Interviewer: The target is a thiol:disulfide interchange protein DsbD N-terminal domain-containing protein from an Acidobacteriota bacterium.

Its sequence is: MRPFAAALIVLAPAAAMAISDHFAVSAAYVPPAKPRAAASVAVTFIANDPDVKINQEPAPRLKLDPEQSVLVDRQAPPAPLKGDSAGEPKYLDPSLPVAFPVALNPKAPKGEQPVKGTVTYFYCSKREGWCKKGSSEVAFTVAVP

The starting minibinder is: NKKFRKKLKKILIKILDKLVKSGVSNEIIYRIMRIIRRILRKRGLISVFQEVSVHLLNNYPGLDMDGMVKDDQ

The two are predicted to dock like this:
Amino acid sequence: MRPFAAALIVLAPAAAMAISDHFAVSAAYVPPAKPRAAASVAVTFIANDPDVKINQEPAPRLKLDPEQSVLVDRQAPPAPLKGDSAGEPKYLDPSLPVAFPVALNPKAPKGEQPVKGTVTYFYCSKREGWCKKGSSEVAFTVAVP
Amino acid sequence: NKKFRKKLKKILIKILDKLVKSGVSNEIIYRIMRIIRRILRKRGLISVFQEVSVHLLNNYPGLDMDGMVKDDQ
């Protein structure tokens, strides 16, 4: 019995109200574009505050739920990031997703499979000069052929 | 001047790493960072403060940015 899902629902609205949340973070599985190309998890950041931006360095990281068996756990750096502030902290282009290379587990059950993970990132206010570490849970489905 | 900013960042990181590793309380680190932020902001170097603070947050999980900036918000 895990009433934590119900408590998480209640806590999630309270956490959104009680904890500063500068971003909505979502993720989607992207199958390989070509034979033998890597699949990816595409993570999108939607800022709630235009002054707050996500740093390219340290890059965002994705950690898949260790109990899932659909994707092979990949903690490699994301694909090349866009957005450049030479001599300044580099920020992401929020119009582009951040792609994390992943691979399907050959033993994954076929069909629509739920996957959860955690995205960690750093973000800064350019006007106010602070930076923070963010952590957001993401959930998405993988269509296993 | 990009070279000056890089050198200043490296010096501050070296000093702060040594200080954190010496075992001083987090509050001492926060007070020092608040002073550094004030000085760097006045000189148009807030980006150096941001880079130094991100380094500390990435390498020392017990530190929190709120402590480093809360009196200046």

The structures and effects discussed here are computed predictions, plausible but untested by experiment.

What does mutating the binder's Arg37 to Glu do?

Designer: Predicted affinity stays about the same, so the starting design remains the parent. Arg37, on helix 2, hydrogen bonds to the backbone of target Glu128, whereas glutamate only grazes that residue. The bond appears dispensable.

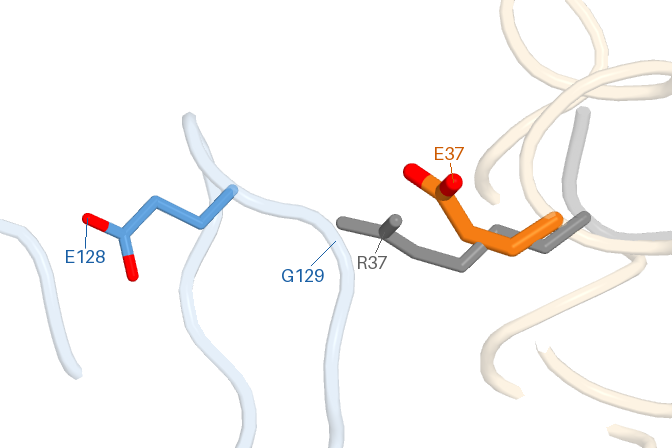
Arg37 to Glu beside target Glu128 and Gly129, with the old side chain gray, the new one orange and target residues blue. Throughout, dashed lines are the polar contacts of just the one model drawn; only those that persist from model to model count as bonds in the text.

Interviewer: And Gln73 to Asn, at the binder's tail?

Designer: No real change in affinity is expected, and the parent stays. Neither amide makes lasting contact with the target from this loop.

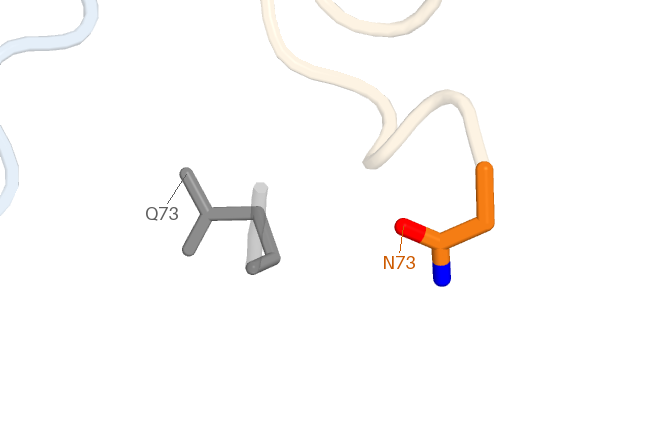
Gln73 to Asn, with the old binder laid onto the new pose and no target residue near enough to draw.

Interviewer: What about Ser47 to Lys, on helix 3?

Designer: That is expected to reduce affinity, so it is dropped. Serine lightly brushes target Glu88 and Pro89, while the lysine variant has no reliable placement on the target. A long side chain may not fit, despite the opposite charge nearby.

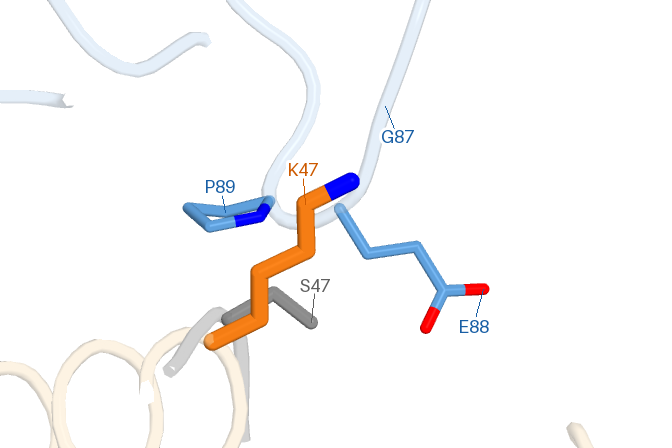
Ser47 to Lys near target Gly87, Glu88 and Pro89.

Interviewer: How does Leu57 to Val fare, on the same helix?

Designer: Reduced affinity is predicted, and leucine stays. It rests against target Phe122, which the shorter, beta-branched valine may fail to reach. Valine also suits helices less well, but the variant's pose is too uncertain to settle the cause.

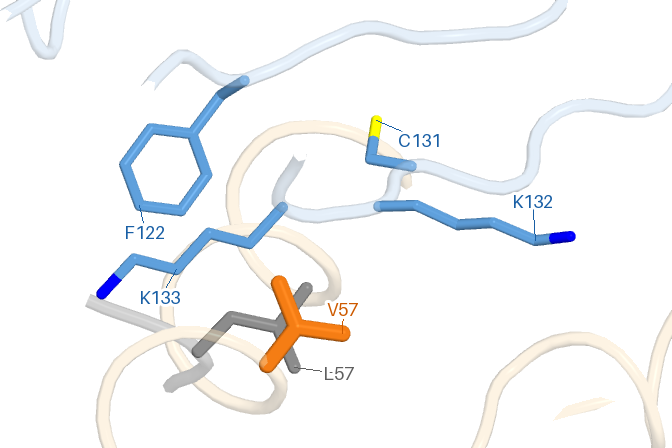
Leu57 to Val with target Phe122, Cys131 and Lys132.

Interviewer: And its neighbour, Asn58 to Glu?

Designer: This too is expected to reduce affinity and is set aside. Asparagine lies against target Pro58 and Phe122. Where glutamate would sit is unclear, though a charge is probably unwelcome beside those nonpolar rings.

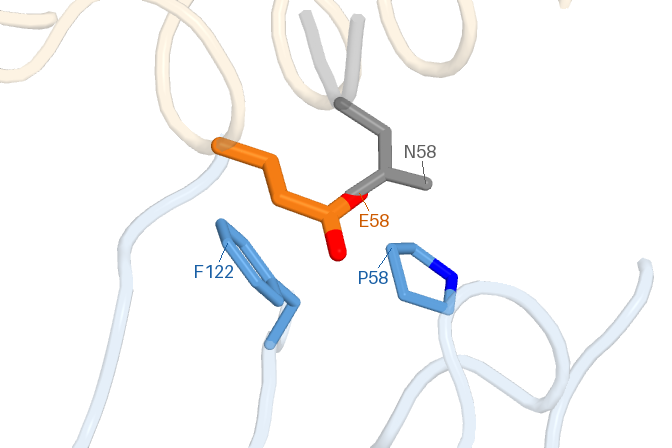
Asn58 to Glu beside target Pro58 and Phe122.

Interviewer: What happens with Arg5 to Thr, on helix 1?

Designer: Expected affinity hardly moves, so the parent keeps arginine. It only skims target Glu88 in this design, so threonine, with no stable contact, gives up little.

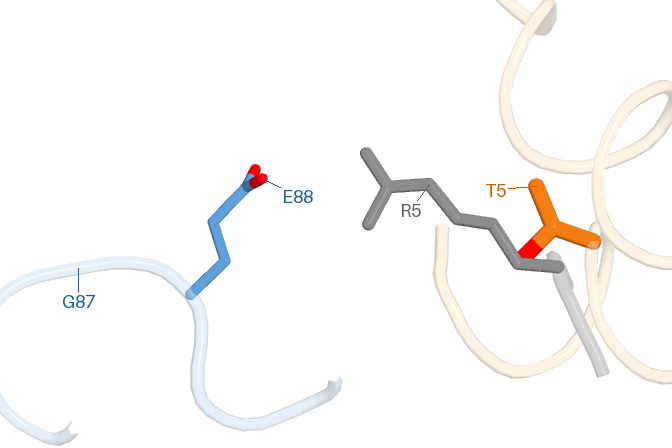
Arg5 to Thr near target Gly87 and Glu88.

Interviewer: Back on helix 3, what about Gln50 to Arg?

Designer: The mutation is expected to reduce affinity and is not kept. Glutamine nestles against target Cys124, Gly129 and Cys131 and hydrogen bonds to the Ser125 backbone. The arginine variant cannot be placed reliably, perhaps because this site accommodates a long, charged group poorly.

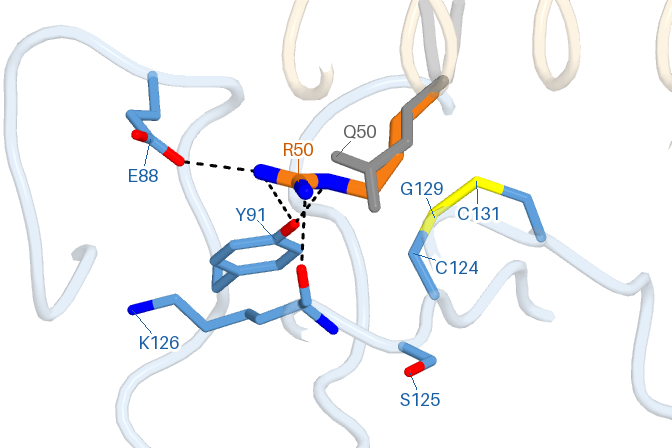
Gln50 to Arg among target Cys124, Ser125, Gly129 and Cys131.

Interviewer: And Val54 to Ala, one turn along?

Designer: The prediction is for reduced affinity, so valine remains. It touches target Pro58, Phe122 and Cys131, a hydrophobic patch. Alanine's contacts are uncertain, but its lone methyl would presumably cover less of that surface.

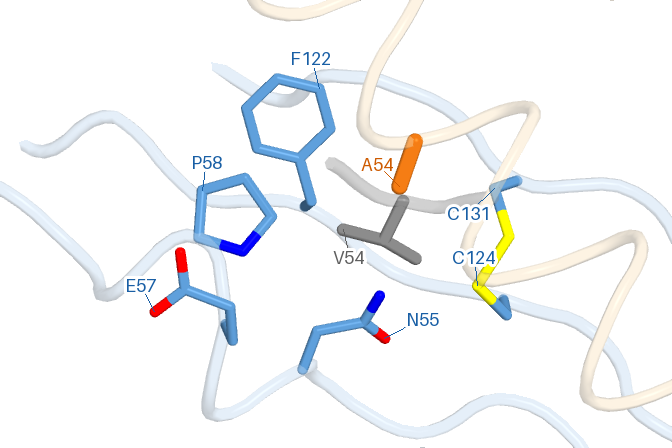
Val54 to Ala facing target Pro58, Phe122 and Cys131.

Interviewer: What does the adjacent Ser53 to Arg do?

Designer: It is expected to reduce affinity, leaving the parent unchanged. Serine just reaches target Cys131, and with arginine no dependable arrangement emerges. There may be too little room here for such a large residue.

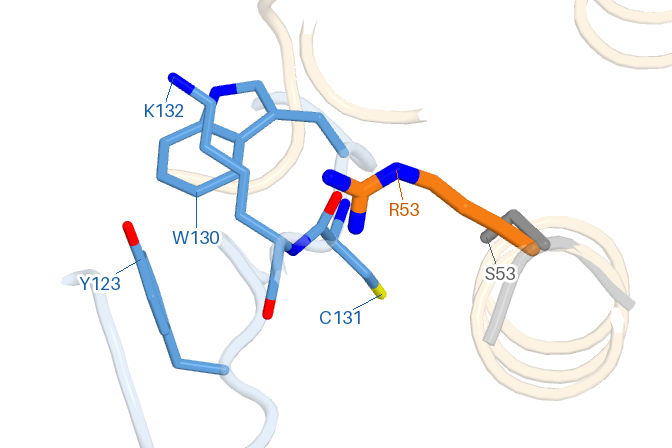
Ser53 to Arg, laid onto the earlier design's pose, near target Trp130, Cys131 and Lys132.

Interviewer: What about Val54 to Tyr?

Designer: Lower affinity is expected, and valine stays again. Its fit against the target's hydrophobic patch gives way to an uncertain pose. Since both alanine and tyrosine do worse, the position seems to need a nonpolar side chain of moderate size.

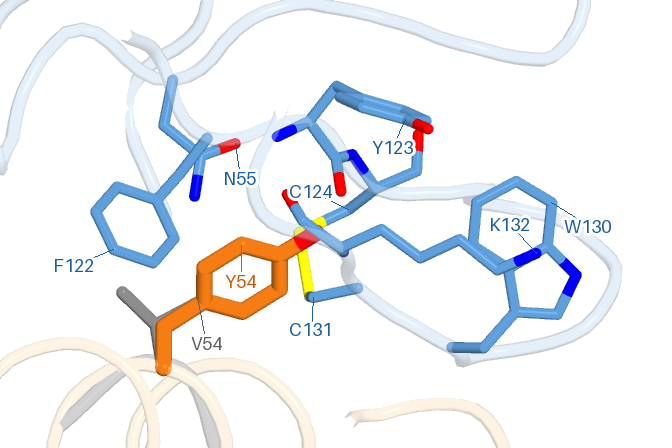
Val54 to Tyr, laid onto the earlier design's pose, near target Phe122, Cys124 and Cys131.

Interviewer: And Glu51 to Met, also on helix 3?

Designer: That is expected to enhance affinity greatly, and this variant becomes the parent. Glutamate contacts target Pro89, while methionine lies along both Glu88 and Pro89. The likely benefit is twofold: a negative charge disappears from beside the target's glutamate, and a flexible nonpolar chain meets the proline ring.

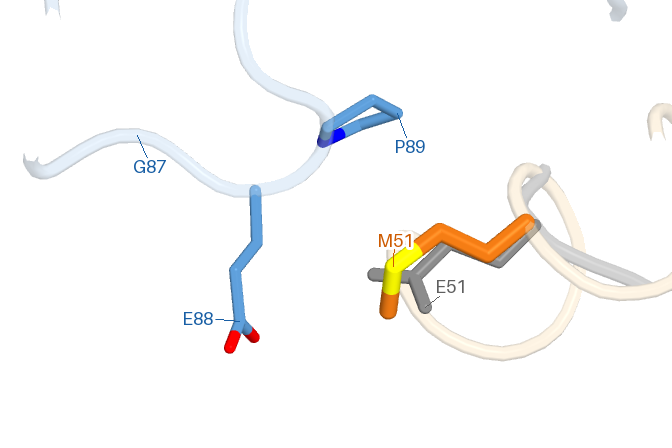
Glu51 to Met beside target Gly87, Glu88 and Pro89.

Interviewer: In that parent, what does Arg5 to Tyr do?

Designer: It is predicted to reduce affinity, so arginine is retained. Arg5 now forms a salt bridge with target Glu88, whereas tyrosine makes no persistent contact. That may explain why replacing Arg5 matters here but not in the starting design, which has no such bridge to lose.

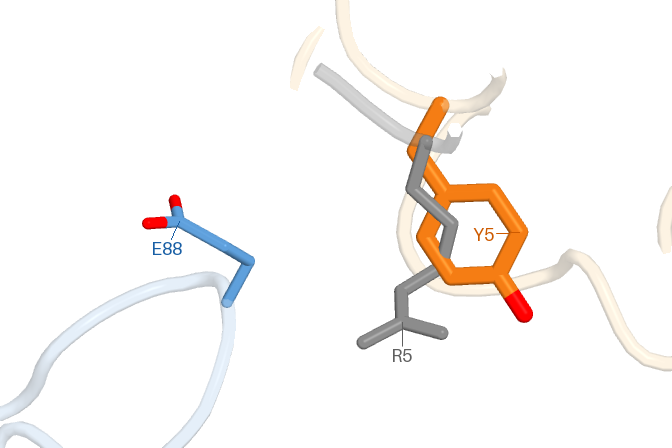
Arg5 to Tyr near target Glu88.

Interviewer: How about Asn58 to Tyr?

Designer: Enhanced affinity is expected, and Tyr58 joins Met51 in the parent. Tyrosine keeps asparagine's contacts with target Pro58 and Phe122, reaches Leu81 and hydrogen bonds to the Ala79 backbone. An aromatic ring plausibly suits this nonpolar surface better than glutamate's charge does.

Elsewhere, binder Arg5 gains contact with target Gly87, including a backbone hydrogen bond, and binder Lys6 meets target Ser85. Binder Val54 loses touch with target Phe122.

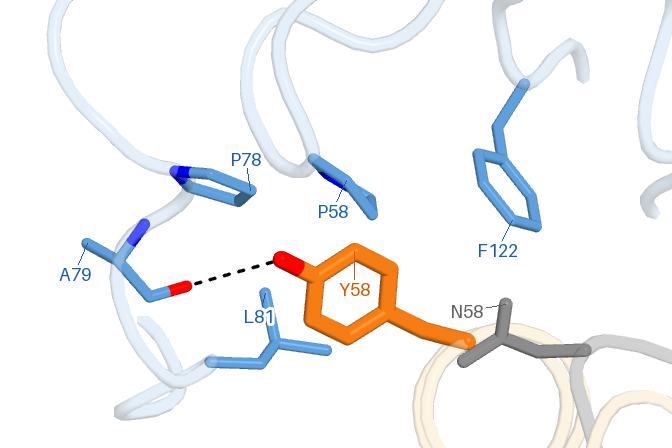
Asn58 to Tyr with target Pro58, Ala79, Leu81 and Phe122.

Interviewer: And Arg37 to Ser, on helix 2?

Designer: Predicted affinity is essentially unchanged, and the parent stands. Serine loses the hydrogen bond to the backbone of target Glu128 and makes no lasting contact in its place. As with glutamate here, the loss seems to cost little.

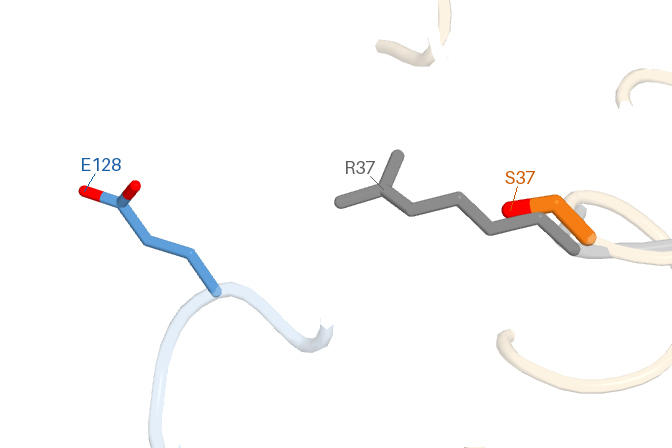
Arg37 to Ser near target Glu128.

Interviewer: What about Lys9 to Arg, on helix 1?

Designer: Affinity is expected to hold level, so the mutation is not adopted. Lysine brushes target Gly83 and Asp84, while arginine settles against Gly83 and hydrogen bonds to its backbone. Binder Lys2 also gains contact with target Ala86, but binder Arg5 loses its bond to target Gly87, so the changes may cancel.

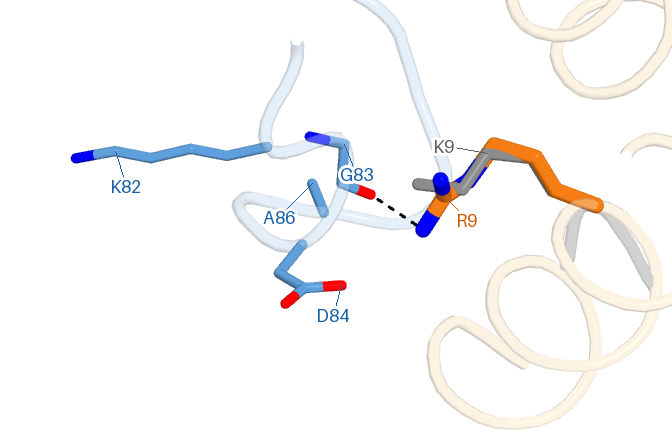
Lys9 to Arg near target Gly83, Asp84 and Ala86.

Interviewer: And Gln50 to Leu, on helix 3?

Designer: This is expected to enhance affinity, and it is carried forward. Leucine gives up glutamine's hydrogen bond to the backbone of target Ser125, keeps Gly129 and Cys131, and adds Pro89, Cys124, Lys126 and Trp130. Taken with the arginine variant, this suggests the site prefers compact nonpolar filling to polar groups.

Binder Arg37 also gains a bond to the backbone of target Gly129, and binder Ile46 meets target Lys126. Meanwhile, binder Leu57 and Met65 lose contact with target Phe122 and Lys132, respectively.

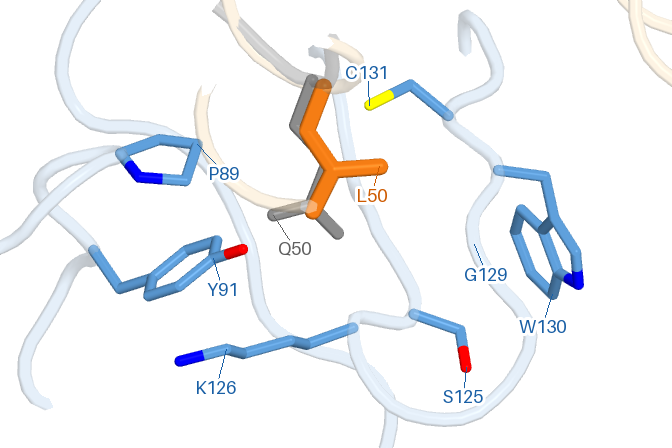
Gln50 to Leu among target Pro89, Ser125, Lys126, Gly129, Trp130 and Cys131.

Interviewer: Which design comes out best overall?

Designer: The one combining Glu51 to Met, Asn58 to Tyr and Gln50 to Leu. Together they are expected to enhance affinity greatly over the start, and the interface is predicted with confidence.

Its sequence is: NKKFRKKLKKILIKILDKLVKSGVSNEIIYRIMRIIRRILRKRGLISVFLMVSVHLLYNYPGLDMDGMVKDDQ

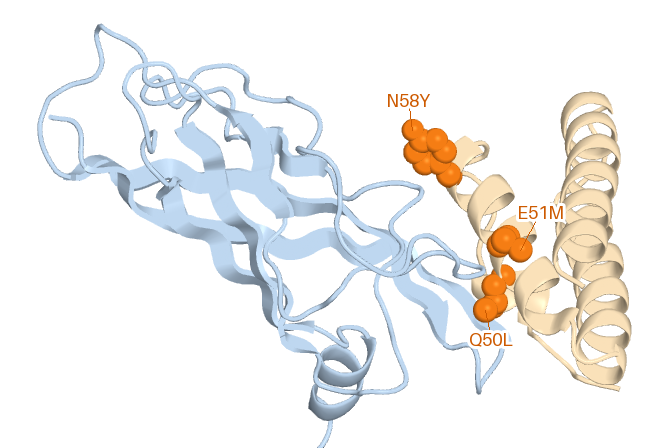
The whole final complex, with the target pale blue, the binder pale orange and the side chains that differ from the start as orange spheres.

Interviewer: So what does this target want from a binder?

Designer: The predictions favor a largely nonpolar face on helix 3. Position 50 suits leucine, set against the target strands bearing Cys124 and Cys131. Position 51 suits uncharged methionine beside target Glu88 and Pro89. Position 54 prefers valine's moderate size against target Pro58 and Cys131, and position 58 suits tyrosine's ring over target Pro58 and Phe122.

Around that core, they favor keeping binder Arg5 paired with target Glu88. Binder Ile46, Met65 and Arg41 also contact the target, though no variant tests them, while positions 9, 37 and 73 tolerate the replacements tried.

They disfavor long positive side chains at 47, 50 and 53, glutamate at 51 or 58, a much smaller or larger residue at 54, and, at least in the starting design, shortening Leu57 to valine.